User: The target is an archaeal YdhG-like domain-containing protein: MSVLADVVKEFLSSYPEEIRRISEDLRKMARRAMPGAHEFLYYDAINYSTNDSPLGRICYISPMEKYVAIGFLFGARLDDQRHLLEGSGKRARHVKIRTLEEGKNPALRELVKAAWIHGADPVPKVKRSPKRAPRSQRRRR

The starting minibinder is: PVRRRYATLTFQEVMDALINELWDNLDRLYARGPAGGKTIAELEAEIEAEFYAIWKLAMRAAREQEQ

Predicted complex (target, then binder):
């Protein structure tokens, strides 16, 4: 048992048993769907990130009193054919999971896999200026 | 301020809103570049720290409303 598993088990121990079971099941699915993701506790949630920073987060598992939320920081970009995602802002989406069966939905696993692939895919967001920008300088490289 | 803005939202609505605002601020930082004698990394850390502080206040308000 890894040290991270012990810390997450302790975090989950204060929640009702059904919430704990759902969260543990979602954690297993998330770890399989996102091989190599950094897992850490922050913001009262289990976070999955491309690095050790909160700025690298791609999704999270947040136990609540009557459900477990799984959130997608960039959920608006995901193909949500089964209409699982809630939220209406520019980026963030989430799914509320109220039973073990809901957490086992293959469509949910596919959303997590897509978020991991999309978040690990380098997006050329740093080309703010062409090579000949008059004022702004590229940071480095 | 924060209490009024988030008083009627659920936990997840608050988290979604805060994430969207965080990334709006980061996008603005990346568009502007370094400023005030600070590196991008230093400015990212400041933005995340402000986000965390707001998150703490907003979640406390949401919990009080759910009590």
């Amino acid at each position: 048992m890894s040290v991270l598993a012990d810390v997450v088990k302790e975090f989950l121990s204060s929640y009702p048993e059904e919430i704990r079971r759902i969260s543990e099941d979602l954690r297993k699915m998330a770890r399989r769907a996102m091989p190599g993701a950094h897992e850490f506790l922050y913001y009262d949630a289990i976070n999955y990130s491309t690095n050790d920073s909160p700025l690298g987060r791609i999704c999270y598992i947040s136990p609540m009193e009557k459900y477990v939320a799984i959130g997608f920081l960039f959920g608006a970009r995901l193909d949500d054919q089964r209409h699982l995602l809630e939220g209406s802002g520019k980026r963030a989406r989430h799914v509320k999971i109220r039973t073990l069966e809901e957490g086992k939905n293959p469509a949910l696993r596919e959303l997590v896999k897509a978020a991991w692939i999309h978040g690990a895919d380098p997006v050329p967001k740093v080309k703010r200026s062409p090579k000949r920008a008059p004022r702004s300088q590229r940071r480095r490289r | 301020p924060v209490r009024r803005r988030y008083a009627t939202l659920t936990f997840q609505e608050v988290m979604d809103a805060l994430i969207n605002e965080l990334w709006d601020n980061l996008d603005r930082l990346y568009a502007r570049g370094p400023a005030g004698g600070k590196t991008i990394a230093e400015l990212e850390a400041e933005i995340e720290a402000e986000f965390y502080a707001i998150w703490k206040l907003a979640m406390r308000a949401a919990r009080e409303q759910e009590q």

Where do they meet?

Advisor: The binder's first helix lies across the target's Tyr60, Leu73, Phe74 and His94, and a loop bearing the positively charged Lys90 and Arg91. Its second helix meets the target's Tyr42, Tyr43, Asp44, Pro54 and Leu55. All structures and effects of edits here are computed, not measured. Each binder mutant is compared with the template, meaning the best design so far.

User: How does Asn20 to Glu compare with the template in affinity?

Advisor: It is predicted to fall far short. The binder's Asn20 hydrogen-bonds to the target backbone at Arg91 and Ala92. Glu bonds to the backbone at Lys90 and Arg91 instead, and adds a salt bridge with Arg91. The short amide's fit to this loop seems to matter more than another charge pair.

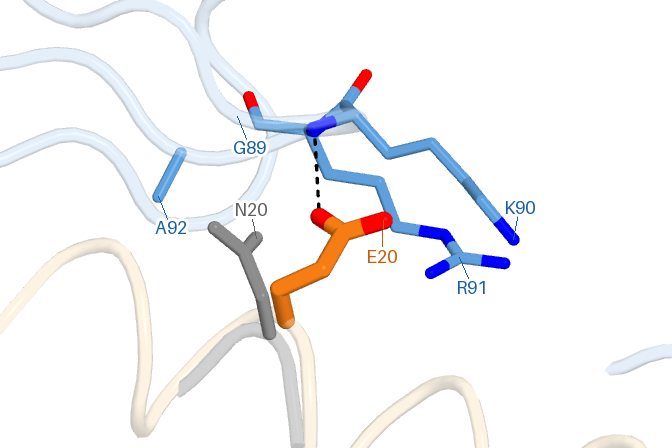
Asn20 to Glu, with the old side chain gray, the new one orange, and target residues Gly89 through Ala92 blue. Throughout, dashed lines are the polar contacts of just the one model drawn; the description keeps to bonds found in a majority of the models.

User: Would Ala31 to Ser with Ile40 to Tyr disrupt binding?

Advisor: Yes, predicted binding weakens. Neither position has a lasting target contact before or after, yet the binder shifts: its Asp16 loses a hydrogen bond to target His94, and its Ile19 leaves target Ala92. The effect looks indirect and cannot be assigned to either edit.

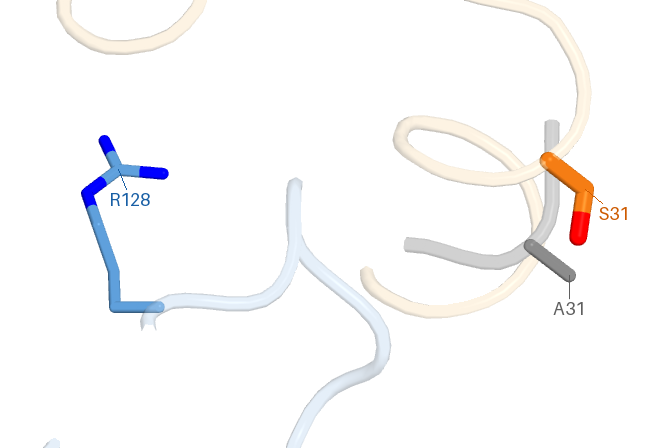
Ala31 to Ser, shown with target Arg128.

User: True or false: Phe51 to Asn changes binding very little.

Advisor: False; modelled binding improves, and this mutant becomes the template. On the binder's second helix, Phe51 rests against target Tyr43, whereas Asn hydrogen-bonds to it. The binder's Met15 also gains contact with that tyrosine. A small polar partner may suit Tyr43 better than a bulky ring.

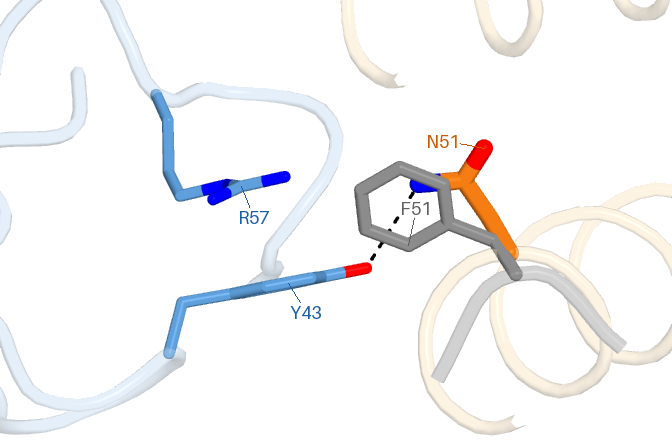
Phe51 to Asn, with target Tyr43 and Arg57.

User: What does Glu44 to Asn do to affinity?

Advisor: It lowers predicted affinity sharply. The binder's Glu44 lies against target Leu55, which the shorter Asn only grazes, and the binder's Glu48 loses that leucine too. Glutamate's extra carbon probably supplies the reach to cover this hydrophobic spot.

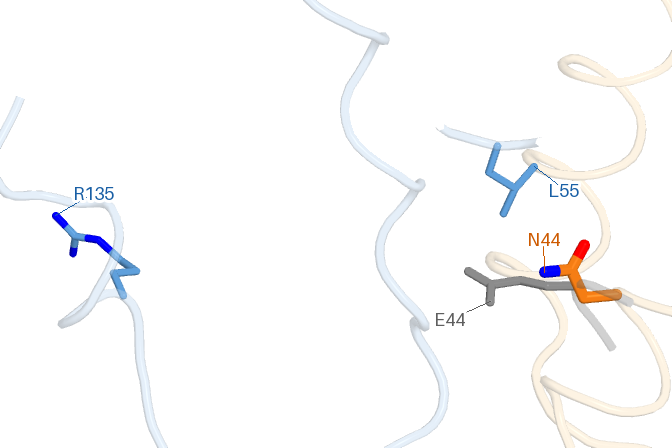
Glu44 to Asn, with target Leu55 and Arg135.

User: How does Gln12 to His with Tyr52 to Met compare with the template?

Advisor: It is expected to bind far less well. His12 trades glutamine's hydrogen bond to target Tyr60 for one to target Tyr67, and no longer touches target Lys96. Met52 keeps tyrosine's contacts with target Tyr42 and Tyr43. That casts suspicion on binder position 12, although losing the ring at 52 could also matter.

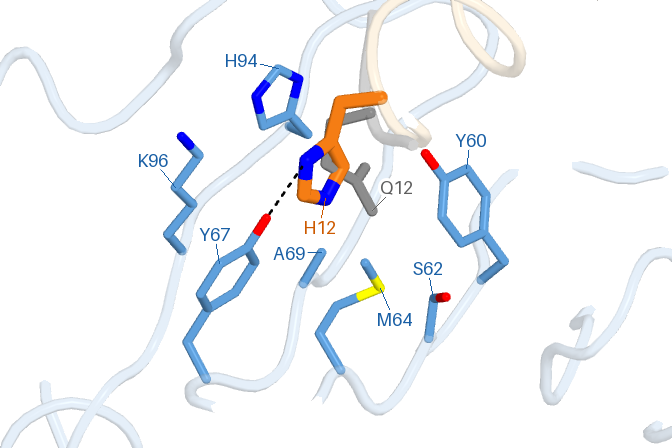
Gln12 to His, with target residues including Tyr60, Tyr67, His94 and Lys96.

User: Would Glu48 to Lys disrupt binding?

Advisor: Yes, severely, in the prediction. The binder's Glu48 hydrogen-bonds to target Tyr42 and Tyr43 while nestling against Pro54 and Leu55. Lys merely brushes target Tyr43 and Leu55, and the binder's Glu44 also leaves that leucine. Lysine's charged tip cannot accept hydrogen bonds, which may explain the poor fit.

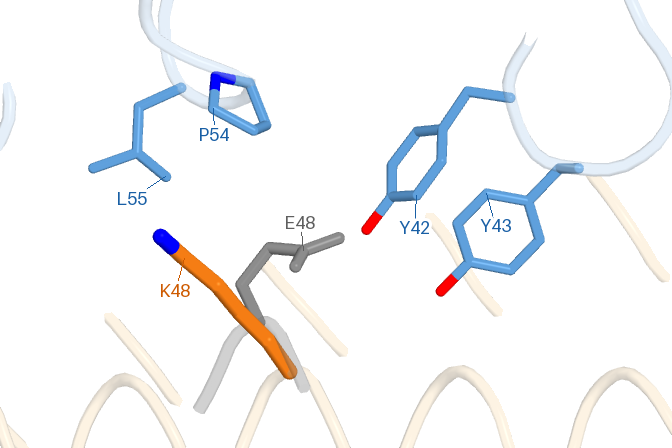
Glu48 to Lys, with target Tyr42, Tyr43, Pro54 and Leu55.

User: True or false: Asp16 to Asn with Asp27 to Ser makes little difference.

Advisor: False; computed binding deteriorates. Binder position 16 swaps its hydrogen bond to target His94 for bonds to the backbone of Arg91 and Ala92. Position 27 gives up a salt bridge with target Arg91 for a hydrogen bond to the backbone of Pro124. The binder's Gln12 also loses its bond to target Tyr60. Removing two negative charges beside a positive loop plausibly hurts, but the edits' shares are unknown.

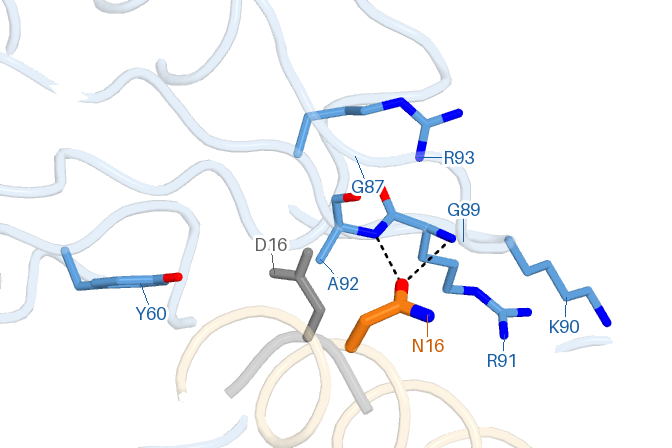
Asp16 to Asn, with target residues including Gly89, Arg91 and Ala92.

User: What does Met15 to Ile with Leu18 to Asn do to affinity?

Advisor: It raises predicted affinity, so both edits join the template. The branched Ile15 keeps methionine's contact with target Tyr60 but drops Tyr43. Asn18 lightly touches target Tyr43, where leucine has no steady partner. Nearby, the binder's Ile19 reaches target Tyr60, and its Gln12 and Asn20 gain hydrogen bonds to target His94 and the Ser88 backbone, respectively. Together, the edits may seat the first helix better.

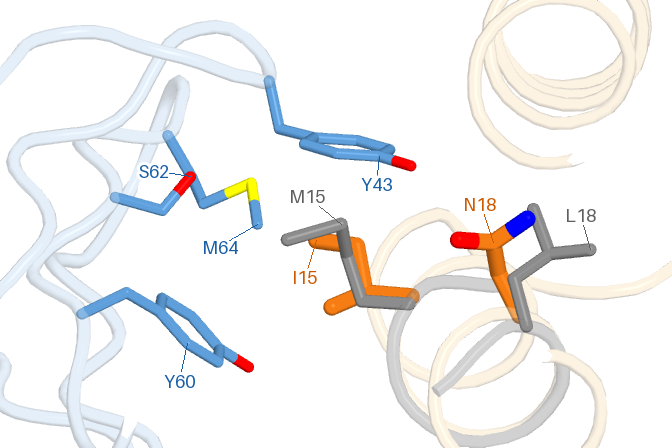
Met15 to Ile and Leu18 to Asn, with target Tyr43, Tyr60, Ser62 and Met64.

User: How does Phe11 to Gln with Gln65 to Arg compare?

Advisor: It outperforms the template in predicted binding, and both edits carry forward. Binder position 11 leans on target Met64 as either Phe or Gln, while position 65 has no lasting target contact in either form. The contacts leave this gain unexplained.

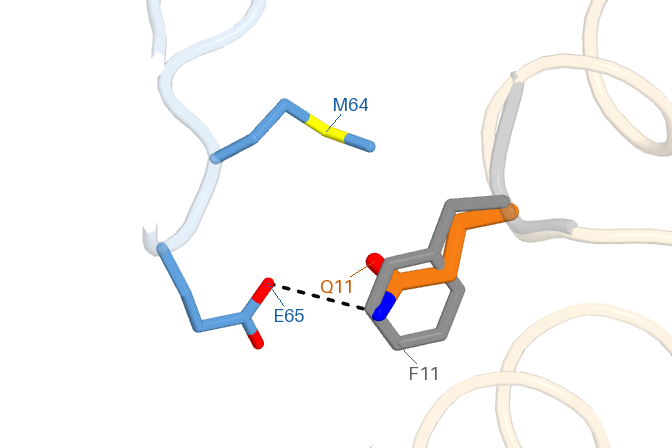
Phe11 to Gln, with target Met64 and Glu65.

User: Would Gln11 to Pro with Gln12 to Ile disrupt binding?

Advisor: No, modelled binding looks undisturbed, and the template stays as it is. Pro11 still meets target Met64. Ile12 keeps target His94 but loses Lys96 and the hydrogen bond to Tyr60, so that bond appears dispensable here. New contact between the binder's Ile15 and target Met64 may compensate.

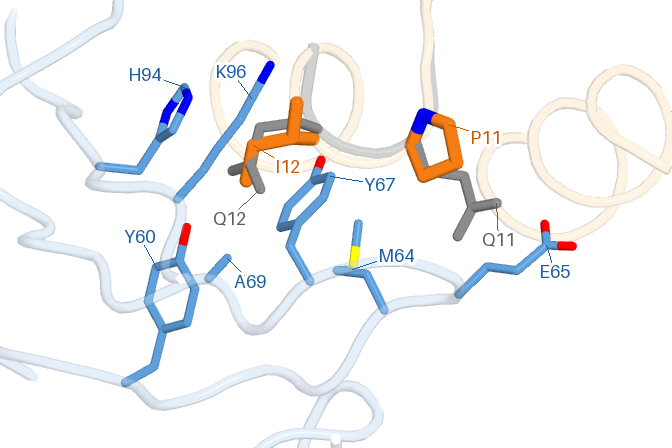
Gln11 to Pro and Gln12 to Ile, with target residues including Tyr60, Met64, His94 and Lys96.

User: True or false: Trp23 to Met with Asp27 to Tyr changes binding very little.

Advisor: True, by prediction, so neither edit is kept. Met23 retains tryptophan's contacts with target Phe74 and Arg91, though not Pro122. Tyr27 forfeits the salt bridge to target Arg91, but lies against Phe74, Asp121 and Pro124 and hydrogen-bonds to the Asp121 backbone. The added packing may offset the lost charge pair.

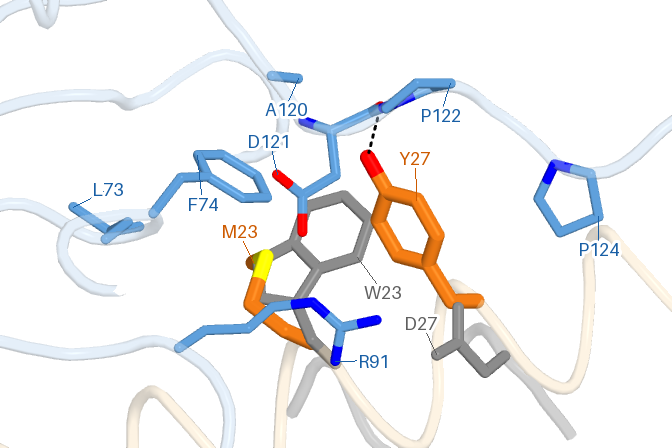
Trp23 to Met and Asp27 to Tyr, with target residues including Phe74, Arg91, Asp121 and Pro124.

User: What does Ala31 to Glu do to affinity?

Advisor: Nothing meaningful; predicted affinity holds steady, and the template keeps Ala. Neither side chain engages the target consistently, so the new charge seems to lack a partner.

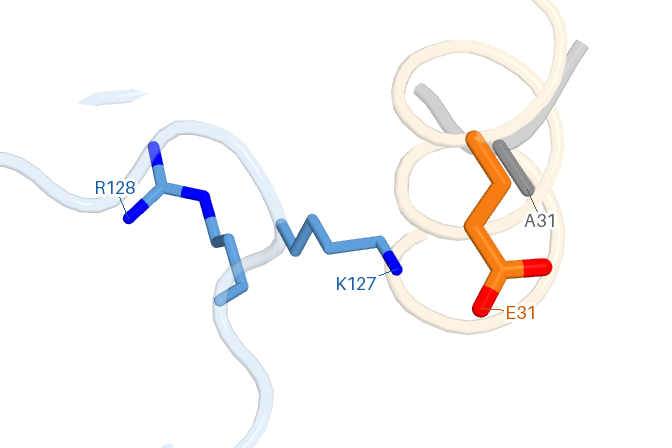
Ala31 to Glu, with target Lys127 and Arg128.

User: How does Tyr30 to Glu with Ala31 to Gln compare?

Advisor: It closely matches the template in computed affinity and is not adopted. Both first-helix positions lack stable target contacts before and after, which probably explains their tolerance.

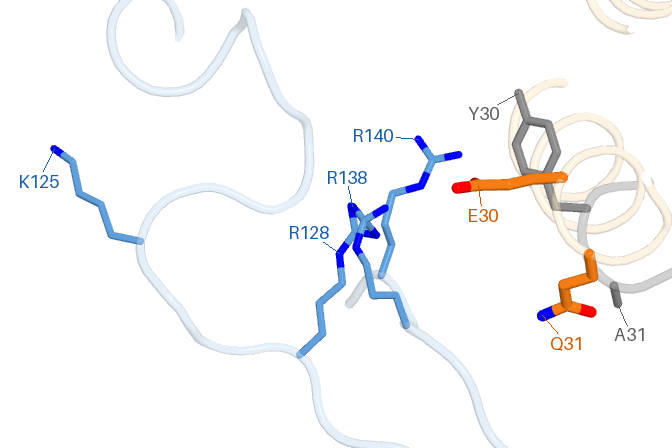
Tyr30 to Glu and Ala31 to Gln, with target Lys125, Arg128, Arg138 and Arg140.

User: Would Trp23 to Ile disrupt binding?

Advisor: No, binding is expected to stay about level, and Trp remains. Ile still touches target Phe74 and Arg91, and exchanges Pro122 for Leu73. A smaller hydrophobic side chain apparently covers this patch adequately.

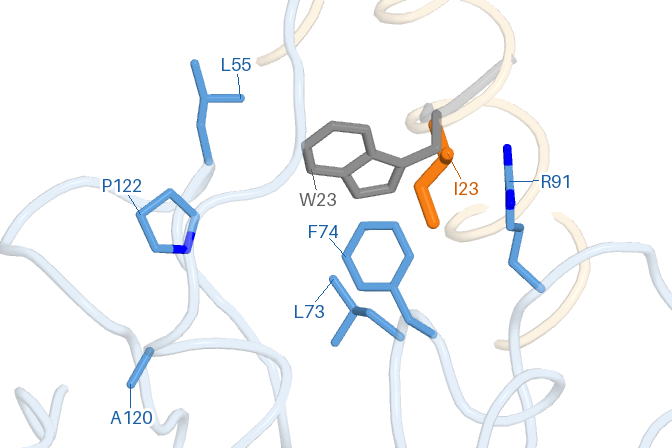
Trp23 to Ile, with target residues including Leu73, Phe74, Arg91 and Pro122.

User: True or false: Gln11 to Val with Ile15 to Met has little effect.

Advisor: True; predicted binding is similar, and the template stands. Val11 preserves the contact with target Met64, and Met15 the one with target Tyr60, although the binder's Asn51 loses its hydrogen bond to target Tyr43. Both edited positions seem able to pack with more than one shape.

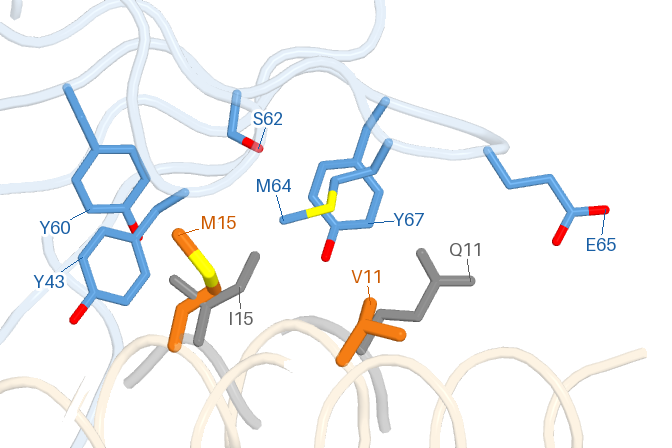
Gln11 to Val and Ile15 to Met, with target residues including Tyr43, Tyr60 and Met64.

User: What does Trp23 to Phe do to affinity?

Advisor: Modelled affinity hardly moves, so the template keeps Trp. The smaller ring holds on to target Phe74 and Arg91, gains Leu73 and loses Pro122. This suggests that hydrophobic cover matters more here than tryptophan's size.

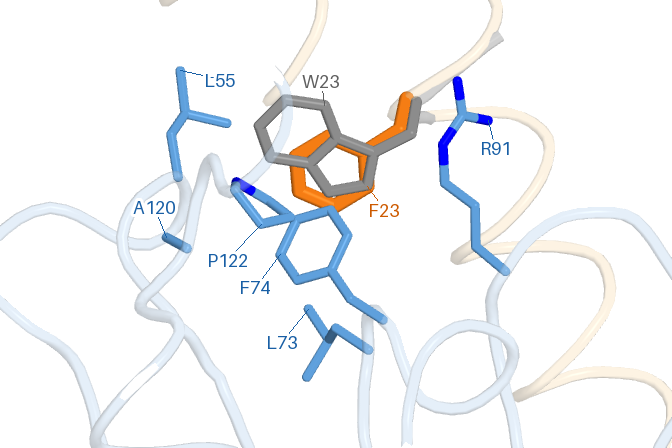
Trp23 to Phe, with target residues including Leu73, Phe74, Arg91 and Pro122.

User: How does Ala31 to Lys compare with the template?

Advisor: It is predicted to bind about equally and is not carried forward. Like Ala, Lys finds no steady target partner. With Glu also tolerated, charge at binder position 31 appears unimportant.

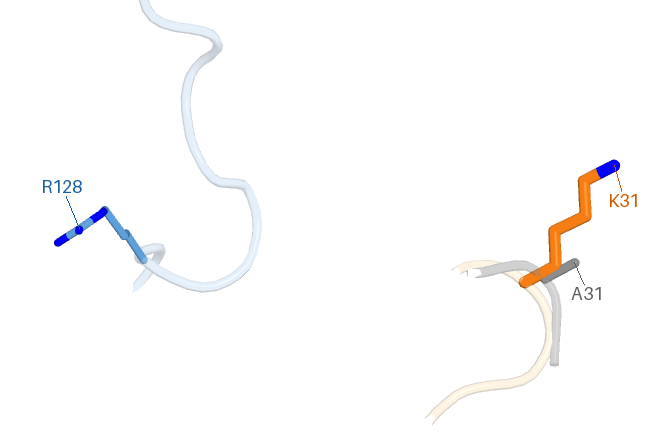
Ala31 to Lys, shown with target Arg128.

User: Which design ranks best overall?

Advisor: The one combining Phe11 to Gln, Met15 to Ile, Leu18 to Asn, Phe51 to Asn and Gln65 to Arg. It is predicted to bind far better than the start, with a confidently modelled interface.

Its sequence is: PVRRRYATLTQQEVIDANINELWDNLDRLYARGPAGGKTIAELEAEIEAENYAIWKLAMRAAREREQ

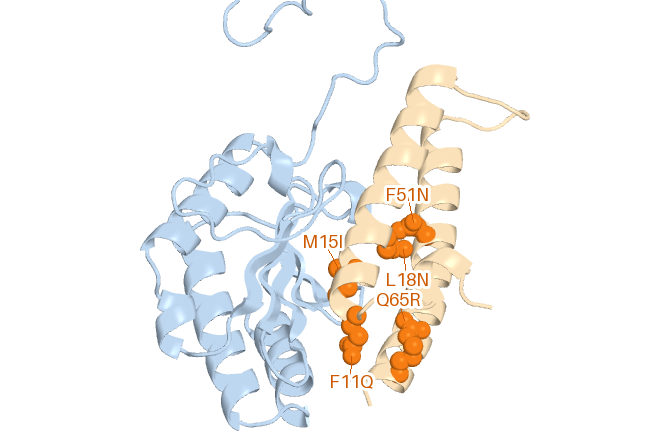
The final complex, with the target pale blue, the binder pale orange, and side chains that differ from the start as orange spheres.

User: What does this target want from a binder?

Advisor: On the binder's first helix, the predictions favor Asn20 against the backbone of the target's Arg91 loop, with acidic residues around it: Asp16 for target His94, and Asp24 and Asp27 for the loop's positive charges. Hydrophobic side chains at binder positions 15, 19 and 23 cover target Tyr60, Leu73 and Phe74, with Trp, Phe or Ile all serving at 23. Gln suits position 12, though Ile is tolerated alongside Pro11.

On the second helix, they favor Glu44 and Glu48 against target Leu55, with Glu48 also bonding to target Tyr42, and a small polar Asn51 facing target Tyr43. The binder's aromatic Tyr52 and Trp55 rest on that same tyrosine.

Binder positions 11, 30 and 31 allow variety. The predictions argue most clearly against Glu at 20, Asn at 44 and Lys at 48, and also against pairing His12 with Met52, Asn16 with Ser27, or Ser31 with Tyr40.